How does a binder hold a surface where greasy side chains crowd up against charged ones and exposed backbone? That is the problem posed by this site on flagellar protein FlgN from a Clostridiaceae bacterium. Helices and loops present methionine, phenylalanine, tyrosine and leucine to be covered, but lysine, glutamate, asparagine and bare loop backbone sit among them and want polar partners. Too much grease strands the polar groups; too little leaves the hydrophobic patch exposed.

Every structure and outcome below is a computer prediction, and none has been tested in the lab.

Target, FlgN: MYTGFISKLADILEQERAIYQDILKMSKEKTNVIIEGRVSDLERIVSSEQSLIVQLGKLEELRENLISEISSYLNIPPQDLKISDIIVHVDEEQAERLRICKKGIEGTLNELMNVNDLNSKLIKNSLEYIDFSINILSRLDTGINSYGSTGHVNPSGKRNFLDIKL

Starting antibody Fv: VH: EVQLVESGGGLVQPGRSLRLSCAASGFTLSDGVMHWARQVPGKGLEWVSGILSAVDLIEYADSVKGRFAMSRDNAKNSLYLEMNSLRTEDTALYYCAKPYYEDEGGKTVVKEVWGQGTTVTVSS VL: DIQMTQSPSSLSASVGDRVTITCRASQSVKRLLSWYQQKPGKAPKLLINSGDTLQSGVPPWFSGSGSGTDFTLTISSLQPEDFATYYCQQIYGDPPTFGQGTKVEIK

Predicted complex (target, then binder):
């Protein structure tokens, strides 16, 4: 059973990595669409991202089932179990699969955070220009300050599992 | 009380079939892992099979692979072992077992529950 | 299959004695080794998992140690209720395999 759990976990992580890479590609495309003011293209990209987020949620559910079982084998509570804990208790072939997935997902998530931060700033600057124009006429400070997080796909649970507390 | 109760054991001839049941009470089986193990009278323990339905994982010991089929019925809160083409070496006391987590005083504790076993005798 | 070899096969000891049971794996099982206690007519009871982790409700005079291929169950002060057969099980390799058992008899 144990080696089956590890193989399934690696399969799921490889699929999650591929989905994160697709989301990153769309977030980079979103940057250009925001700069060029192409609203219907932005709506298309957001719709596609939502579909990928749904697929990611299904994979996360399967992964959580495997984490619960692996937790009992390692005697580490599920909320404390890290991928680095699993790597030291598997054969080298599966350990290498898991290391590659961990590094790939971390790299993709870090890049995605930077792209999402850029996209949020670009949207905020456009809103601040509008607010500045309104504020001159009416002395208002800001209108919209919390909507800047387009593509709210920072799965902090994933990063916690990868090398910090889940 | 958390309990597992096996049933369906008996005396059968070689080449015949038998279906074991494992009923859970005091908890829901859900999609967590379950195992079958057996013990030959006066001898040691042997793992027979395991199931984790959530990820479509079912595994068997080589000695029973192709002859035994494990399944789960969540509506009846029960686990099954269908034993086909029985051999005299399949004679044993059969247990079902489940690891699970329990919250005790704010801590998560790993526990393992075993049934009392059901005896299967394969004899001419 | 990973073969598990327990030593000794049986032993006799007095109440209060220190008892040591060893388990050797034919290849590394990391620390994925469990110890079970089985009394006559009863199901096995998990005592220790992950080589050294005592399960809830297990008396404190039980302990486990080891990793890789060599593991030890220690009963630091044998009690009358500790008369039983003890099994190790590796759960790293497929199939999970048990040792042959060690019968502990009280003199």
């Amino acid at each position: 059973m144990y080696t089956g759990f590890i193989s399934k976990l690696a399969d799921i992580l490889e699929q999650e990595r591929a989905i994160y890479q697709d989301i990153l590609k769309m977030s980079k495309e979103k940057t250009n669409v925001i700069i060029e003011g192409r609203v219907s293209d932005l709506e298309r990209i957001v719709s596609s991202e939502q579909s990928l987020i749904v697929q990611l949620g299904k994979l996360e559910e399967l992964r959580e089932n495997l984490i619960s079982e692996i937790s009992s084998y390692l005697n580490i509570p599920p909320q404390d179990l890290k991928i680095s804990d699993i790597i030291v208790h598997v054969d080298e072939e599966q350990a290498e699969r898991l290391r590659i997935c961990k590094k790939g997902i971390e790299g993709t998530l870090n890049e995605l955070m930077n792209v999402n931060d850029l996209n949020s700033k670009l949207i905020k600057n456009s809103l601040e220009y509008i607010d500045f124009s309104i504020n001159i006429l009416s002395r208002l400070d800001t209108g919209i300050n919390s909507y800047g997080s387009t593509g709210h796909v920072n799965p902090s649970g994933k990063r916690n599992f990868l090398d910090i507390k889940l | 009380e958390v309990q597992l109760v096996e049933s369906g054991g008996g005396l059968v001839q070689p080449g015949r079939s038998l279906r074991l049941s494992c009923a859970a009470s005091g908890f829901t089986l859900s999609d967590g892992v379950m195992h079958w193990a057996r013990q030959v009278p006066g001898k040691g323990l042997e793992w027979v099979s395991g199931i984790l339905s959530a990820v479509d994982l079912i595994e068997y010991a080589d000695s029973v692979k192709g002859r035994f089929a494990m399944s789960r019925d969540n509506a009846k809160n029960s686990l099954y072992l269908e034993m086909n083409s029985l051999r005299t070496e399949d004679t044993a006391l059969y247990y079902c077992a489940k690891p699970y987590y329990e919250d005790e005083g704010g801590k998560t504790v790993v526990k393992e529950v075993w049934g009392q076993g059901t005896t299967v005798t394969v004899s001419s | 299959d990973i073969q598990m070899t327990q030593s000794p096969s049986s032993l006799s000891a007095s109440v209060g004695d220190r008892v040591t049971i060893t388990c050797r794996a034919s290849q590394s099982v990391k620390r994925l080794l469990s110890w079970y206690q089985q009394k006559p007519g009863k199901a096995p009871k998990l005592l220790i998992n992950s080589g050294d982790t005592l399960q809830s409700g297990v008396p404190p005079w039980f302990s486990g140690s080891g990793s890789g291929t060599d593991f030890t169950l220690t009963i630091s002060s044998l009690q009358p209720e500790d008369f039983a057969t003890y099994y190790c099980q590796q759960i790293y390799g497929d199939p999970p395999t048990f040792g042959q058992g060690t019968k502990v008899e009280i003199k």

Binder residues carry H: or L: for heavy or light chain, and residues without a prefix belong to the target. Numbering runs sequentially along each chain, not by an antibody scheme. Each mutant is compared with the incumbent, the best design so far.

**Mutant 1**

H:D56L + L:S50P + L:D94E is expected to hurt badly, so the incumbent stays. H:D56, in CDR-H2, brushes K8, and leucine there keeps no lasting contact. L:S50, in CDR-L2, hydrogen-bonds to the backbone of Y73, while proline only grazes that residue. L:D94, in CDR-L3, bonds to the backbone of M1; the longer glutamate bonds to the backbone of G4 instead. A likely factor is that the leucine and proline side chains cannot form the polar contacts this area offers, though the three changes are not separated.

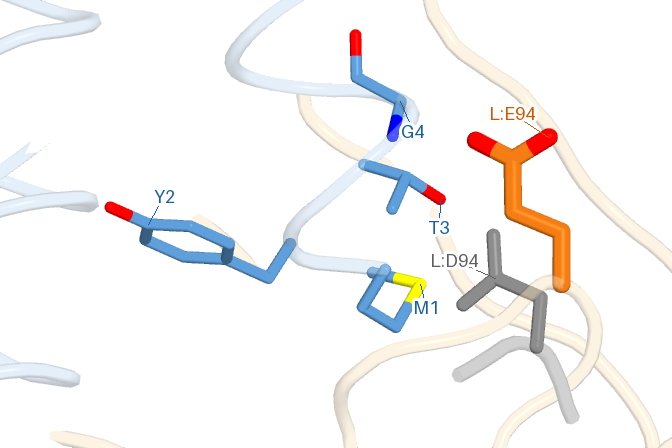
L:D94E near M1, Y2, T3 and G4, with the old side chain in gray, the new one in orange and the target's residues in blue. In every panel, a dashed line is a polar contact in that particular model; the text follows the consensus of the predictions, so the two can differ.

**Mutant 2**

With H:E59T + L:S50V + L:T53V, binding is again expected to suffer badly, and nothing is carried forward. H:E59, in CDR-H2, bonds to the backbone of M1 and rests against it; threonine just brushes M1. In CDR-L2, L:V50 swaps the bond to Y73's backbone for contact with L74, and L:V53 still touches N75 but loses the hydrogen bond that threonine makes. The probable common thread is lost polarity, since valine's side chain cannot hydrogen-bond and threonine lacks glutamate's charge and reach.

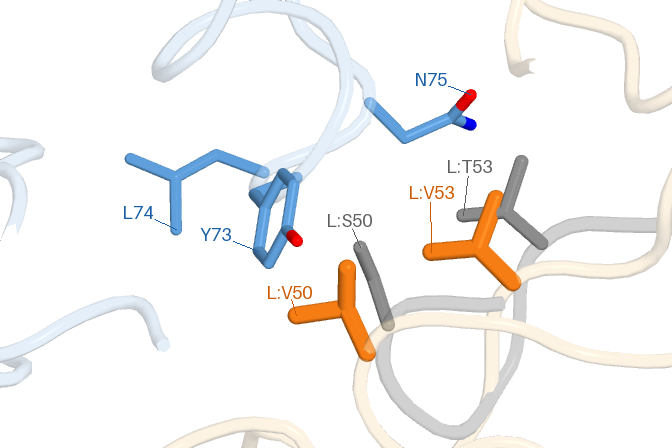
L:S50V and L:T53V beside Y73, L74 and N75.

**Mutant 3**

H:G32I + L:L32W + L:D94V is expected to hurt badly, leaving the incumbent in place. Before the changes, H:G32 in CDR-H1 lightly touches E69, L:L32 in CDR-L1 covers Y2 and Y73, and L:D94 bonds to the backbone of M1. Afterward the model gives no dependable placement of the binder, so there are no new contacts to interpret. The contacts cannot say which change matters most.

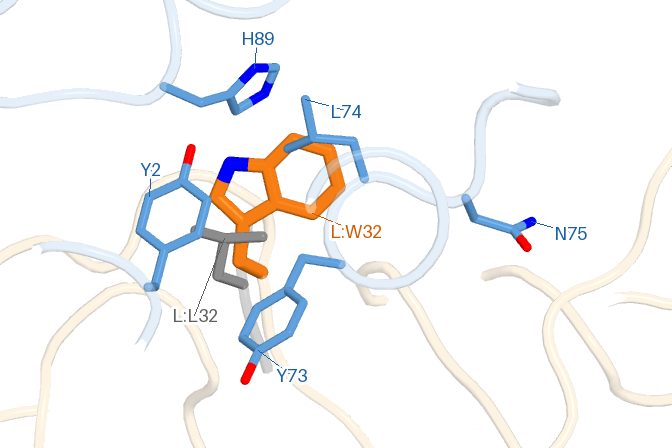
L:L32W laid onto the earlier design's pose, with Y2, Y73, L74, N75 and H89.

**Mutant 4**

The changes H:I51F + L:S50L + L:D94Y are expected to hurt plainly, and the incumbent survives. H:I51, in CDR-H2, skims M1, but phenylalanine finds no lasting contact. L:L50 leans on L74 rather than bonding to Y73's backbone, and L:Y94 merely skims M1 where aspartate bonds to its backbone. Elsewhere, H:W47 lets go of M1, while L:N49 gains a hydrogen bond to N75. Trading two small polar side chains for bulkier ones probably costs more than the added grease returns.

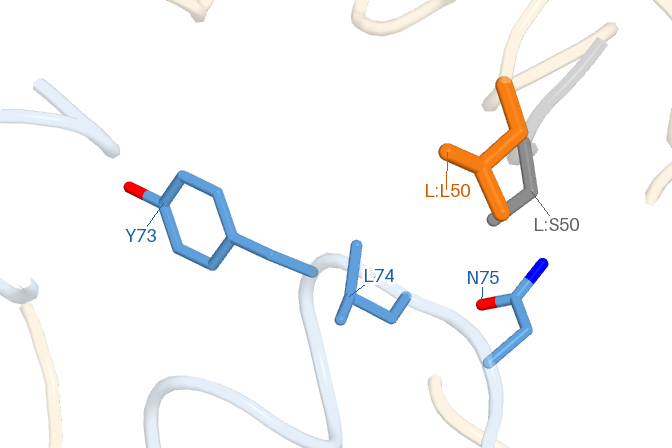
L:S50L beside Y73, L74 and N75.

**Mutant 5**

H:E59V + L:L32I + L:S50H is a mutant expected to hurt badly, so its changes are dropped. H:V59 keeps only a light touch on M1, without glutamate's bond to the backbone. L:I32 rests on H89 instead of Y2 and Y73, and L:H50 moves to I76, giving up the bond to Y73's backbone. The whole binder shifts, and both H:H35 and H:W47 lose M1. Valine's lack of a polar group at H:59 may contribute, but the shift blurs any single cause.

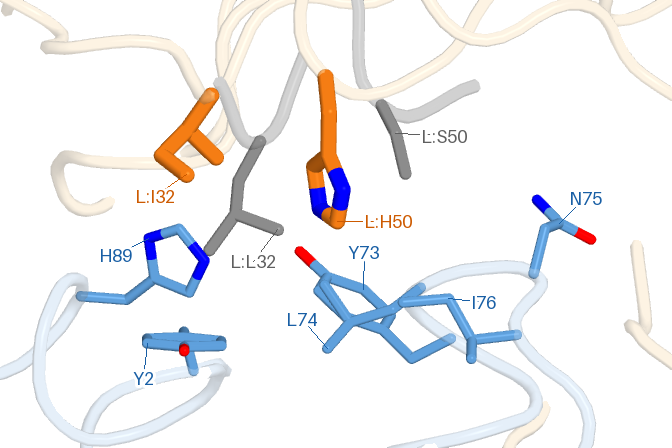
L:L32I and L:S50H with Y2, Y73, L74, N75, I76 and H89.

**Mutant 6**

H:Y101M + L:R31K + L:T53S is expected to help plainly, and all three changes join the incumbent. H:Y101, in CDR-H3, sits against S72; methionine reaches S68 and P78 instead. L:R31, in CDR-L1, gives up its bond to the backbone of L74, as lysine only brushes H89. L:S53 keeps both the contact and the hydrogen bond to N75. Methionine's long, greasy side chain plausibly suits P78, but the gain belongs to the set, not to any one member.

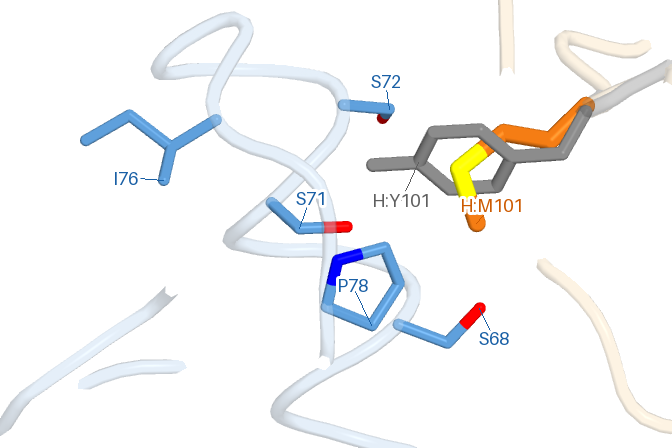
H:Y101M near S68, S71, S72, I76 and P78.

**Mutant 7**

Applied to the new incumbent, H:G32S + L:K31E + L:I91F is expected to hurt badly and is not kept. H:G32 lightly touches E69, L:K31 brushes H89, and L:I91, in CDR-L3, rests on Y73. For the mutant, the model settles on no trustworthy placement, so where serine, glutamate and phenylalanine end up is unknown. The contacts leave this result unexplained.

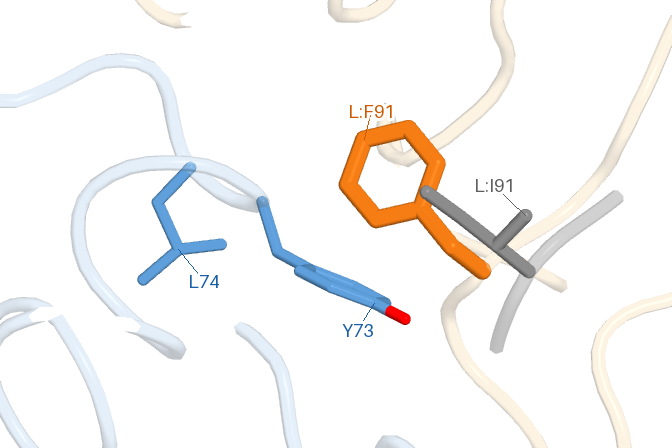
L:I91F laid onto the earlier design's pose, with Y73 and L74.

**Mutant 8**

Expectations are that H:V110S + L:K31E + L:Y92S will hurt badly; the incumbent stands. H:V110, in CDR-H3, rests on S72, and serine keeps that contact while adding a hydrogen bond to N75. L:E31 brushes H89 much as lysine does. L:Y92, in CDR-L3, covers Y2 and V90 and bonds to the backbone of D91, whereas serine only grazes T3. Serine is probably too small to do tyrosine's work, although the other changes came along too.

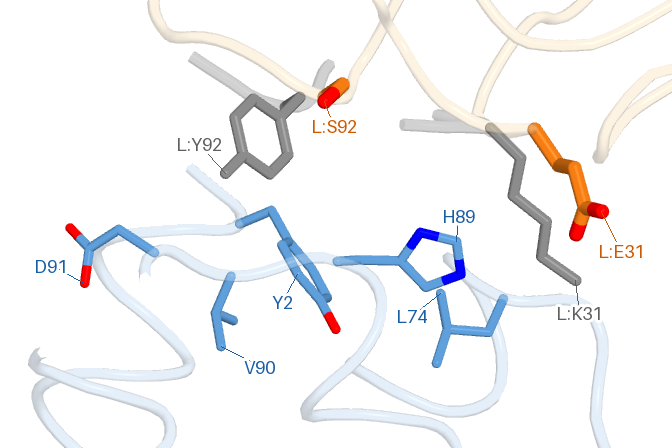
L:Y92S and L:K31E with Y2, L74, H89, V90 and D91.

**Mutant 9**

H:L57I + L:K31W + L:Y92F is expected to hurt badly, and the incumbent is unchanged. H:L57, in CDR-H2, covers M1, G4 and F5; isoleucine holds no lasting contact with the target. L:W31 settles against H89, more firmly than lysine does. L:F92 only skims Y2, H89 and V90, and the bond to D91's backbone is gone. Phenylalanine keeps an aromatic ring but has no hydroxyl, which likely explains that missing bond, if not the whole result.

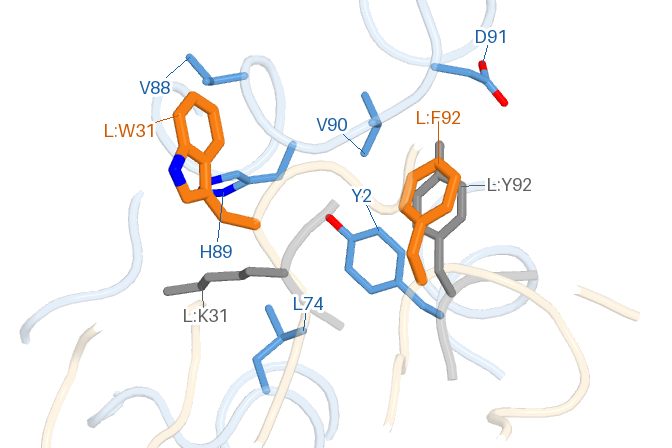
L:Y92F and L:K31W with Y2, L74, V88, H89, V90 and D91.

**Mutant 10**

For H:L52I + H:M101G + L:K31R, the expected effect is to hurt plainly, so the incumbent remains. H:L52, in CDR-H2, touches F5 and E69; isoleucine touches M1 and F5. H:G101 merely grazes S72, having lost methionine's hold on S68 and P78. L:R31 bonds to the backbone of L74 and to H89, yet these additions do not rescue the mutant. Glycine has no side chain to cover a greasy neighbor, which may be part of the loss.

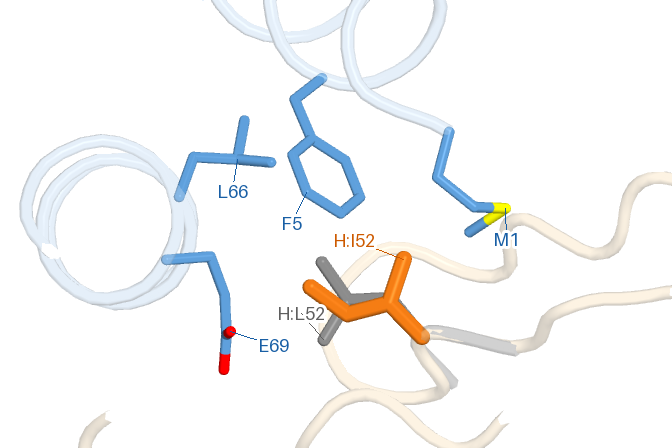
H:L52I near M1, F5, L66 and E69.

**Mutant 11**

L:L32S + L:N49A + L:S50Y is expected to hurt badly, and none of it is retained. L:L32 covers Y2, Y73 and L74, whereas serine hydrogen-bonds to H89. L:N49, a framework residue, bonds to the backbone of S72; alanine rests on N75 instead. L:S50 now only grazes Y73, L74 and N75, and tyrosine moves to I76 and bonds to D85. Small, polar serine is likely a poor cover for the greasy patch under L:L32, though all three positions change at once.

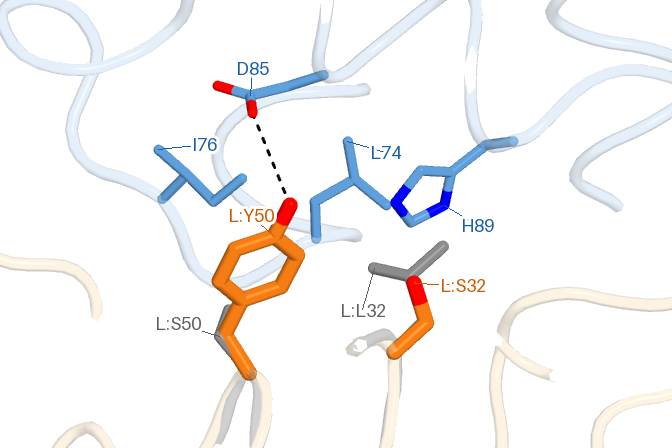
L:L32S and L:S50Y, with the old binder laid onto the new pose, near L74, I76, D85 and H89.

**Mutant 12**

The incumbent also holds against L:K31Y + L:L32W + L:N49R, which is expected to hurt badly. L:Y31 leaves H89 to bond with D85. L:W32 rests on L74, I76, D85 and V88, losing Y2 and Y73. L:R49 bonds to the backbone of N75 and touches N75 and P77, but gives up S72. The binder shifts, and L:S53 loses its hydrogen bond to N75. Tryptophan's bulk may help push the binder aside, yet the new contacts are substantial and do not by themselves explain the loss.

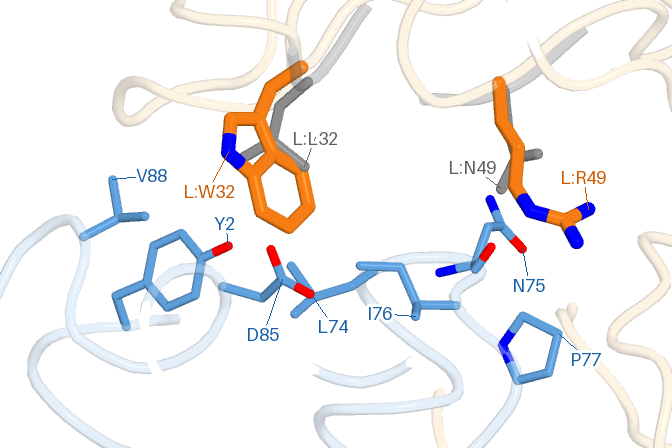
L:L32W and L:N49R, with the old binder laid onto the new pose, near Y2, L74, N75, I76, P77, D85 and V88.

**Mutant 13**

H:L52S + L:I91R + L:G93S is expected to help plainly, and all three changes are carried forward. H:S52 stays on F5 but releases E69. L:R91 keeps isoleucine's contact with Y73, and L:S93, in CDR-L3, has no lasting target contact, just like the glycine before it. Nearby, H:S53 gains a hydrogen bond to N65 and a backbone bond to E69, while H:H35 and H:W47 let go of M1. Small, polar serine may suit this mixed greasy and charged patch, but the changes are not tested apart.

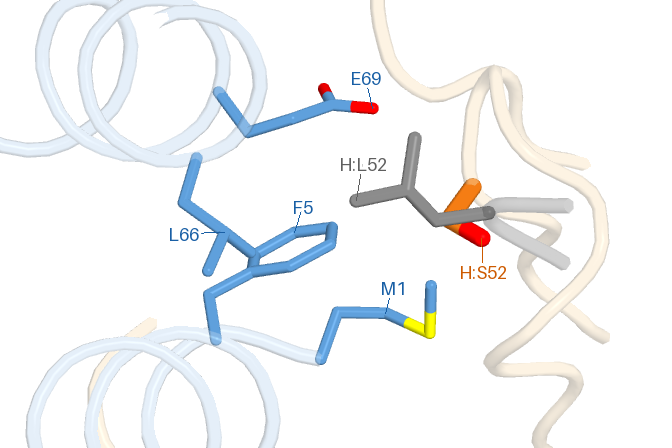
H:L52S near M1, F5, L66 and E69.

**Mutant 14**

Against the updated incumbent, H:S52T + H:S53N + L:Y92L is expected to hurt badly and goes no further. H:T52 keeps F5 and adds a hydrogen bond to E69. H:S53, in CDR-H2, bonds to N65 and E69, but asparagine has no lasting contact. L:L92 still covers Y2 without tyrosine's bond to the backbone of D91. Leucine's side chain cannot hydrogen-bond, so that loss is expected, though H:S53N may matter just as much.

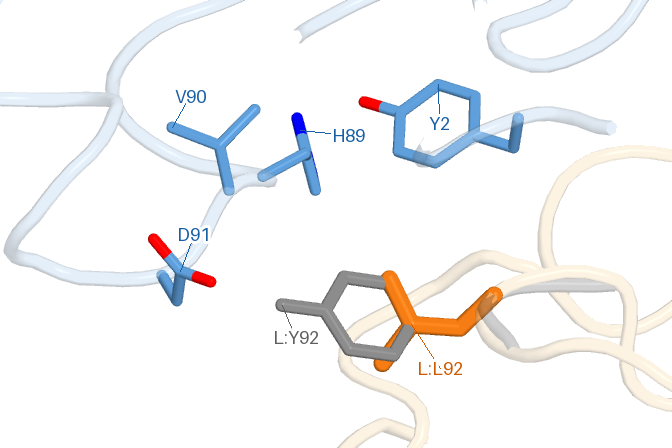
L:Y92L near Y2, H89, V90 and D91.

**Mutant 15**

H:S52N + L:L32K + L:N49K is expected to hurt badly, leaving the incumbent alone. H:N52 only skims F5, K8 and E69. L:L32 now covers Y2, Y73, L74 and H89, but lysine rests on I76 instead. L:N49 bonds to S72's backbone and to N75; lysine just brushes N75. Placing a positive charge where leucine covers mostly greasy and aromatic residues is a plausible cost, shared with the other two changes.

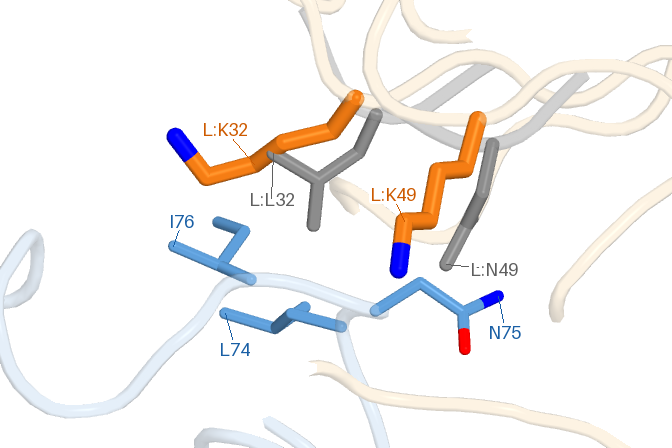
L:L32K and L:N49K, with the old binder laid onto the new pose, near L74, N75 and I76.

**Mutant 16**

A plain loss is expected from H:G32F + H:T108L + L:L32H, since together they are expected to hurt; the incumbent stays. H:F32 has no lasting contact, where glycine at least brushes E69. H:T108, in CDR-H3, touches P77 and hydrogen-bonds to Q79; leucine touches P78 and bonds to Q79 through its backbone. L:H32 rests on I76 and bonds to D85, abandoning leucine's patch. The binder shifts, perhaps partly because polar histidine replaces greasy leucine.

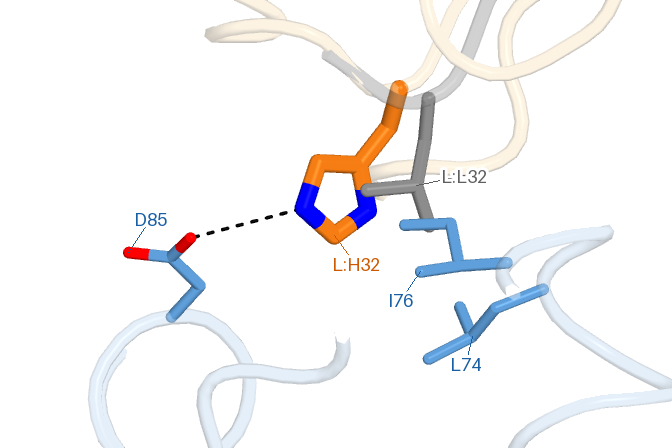
L:L32H, with the old binder laid onto the new pose, near L74, I76 and D85.

**Mutant 17**

H:V33A + L:K30T + L:R91P is expected to hurt plainly, so its changes are set aside. H:V33, in CDR-H1, covers M1 and F5 and makes a backbone bond to E69; alanine keeps F5 and that bond but loses M1. L:K30, in CDR-L1, touches H89 and V90, while threonine keeps H89 and adds a hydrogen bond to it. L:P91 still rests on Y73. Alanine's smaller side chain may cover too little, but much of the interface survives, so the contacts explain the loss only in part.

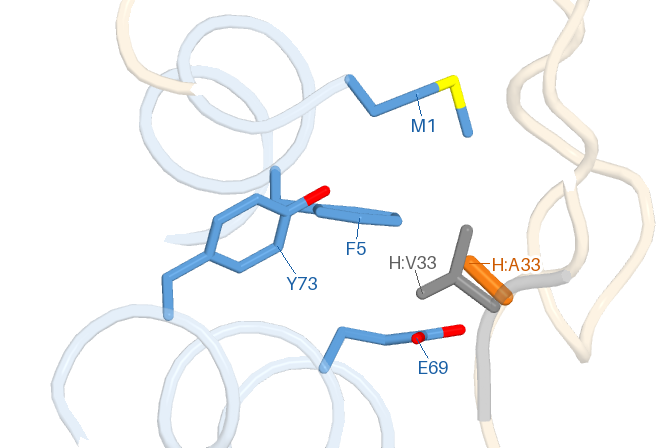
H:V33A near M1, F5, E69 and Y73.

**The overall best**

The best design is the start plus H:Y101M, L:R31K, L:T53S, H:L52S, L:I91R and L:G93S. It is expected to be far better than the start.

Final design: VH: EVQLVESGGGLVQPGRSLRLSCAASGFTLSDGVMHWARQVPGKGLEWVSGISSAVDLIEYADSVKGRFAMSRDNAKNSLYLEMNSLRTEDTALYYCAKPYMEDEGGKTVVKEVWGQGTTVTVSS VL: DIQMTQSPSSLSASVGDRVTITCRASQSVKKLLSWYQQKPGKAPKLLINSGDSLQSGVPPWFSGSGSGTDFTLTISSLQPEDFATYYCQQRYSDPPTFGQGTKVEIK

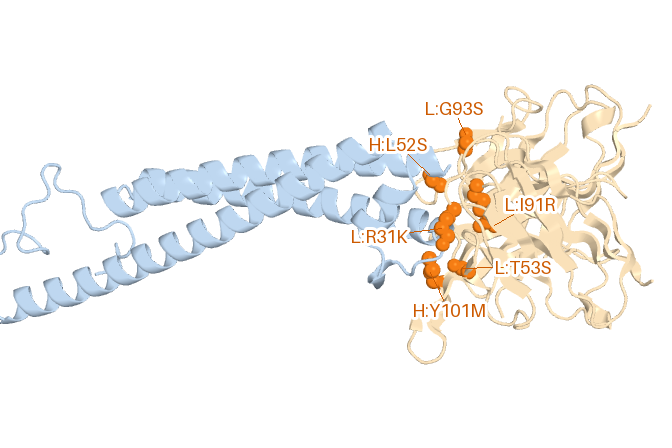
The whole final complex, with the target in pale blue, the binder in pale orange and the side chains that differ from the start as orange spheres.

**What this target wants from a binder**

The predictions favor a greasy core with polar side chains around it. L:L32 anchors the light chain on Y2, Y73, L74 and H89; tryptophan, isoleucine, serine, lysine and histidine all appear in losing mutants. H:L57 and H:V33 cover M1 and F5, and their replacements lose too. At H:101, methionine is favored over tyrosine and glycine, always alongside other changes.

Around that core, small or precise polar groups do best. L:Y92 should keep both ring and hydroxyl, for Y2 and the backbone of D91. L:D94 suits the backbone of M1, L:S50 the backbone near Y73 and L74, and L:N49 the backbone of S72 plus N75. Every replacement tried at these four positions sits in a losing mutant. H:E59 near M1 and H:D56 near K8 are best left acidic, and H:S53 left to bond with N65 and E69.

Serine is the favored choice at H:52, and arginine at L:91 beside Y73, though these arrived together. Avoid bulk at H:G32 and grease at L:S50, and don't judge a mutant by its new contacts alone: several gain hydrogen bonds and are still expected to bind worse. Since nearly every change was tried in company, treat each of these lessons as a lead to test singly.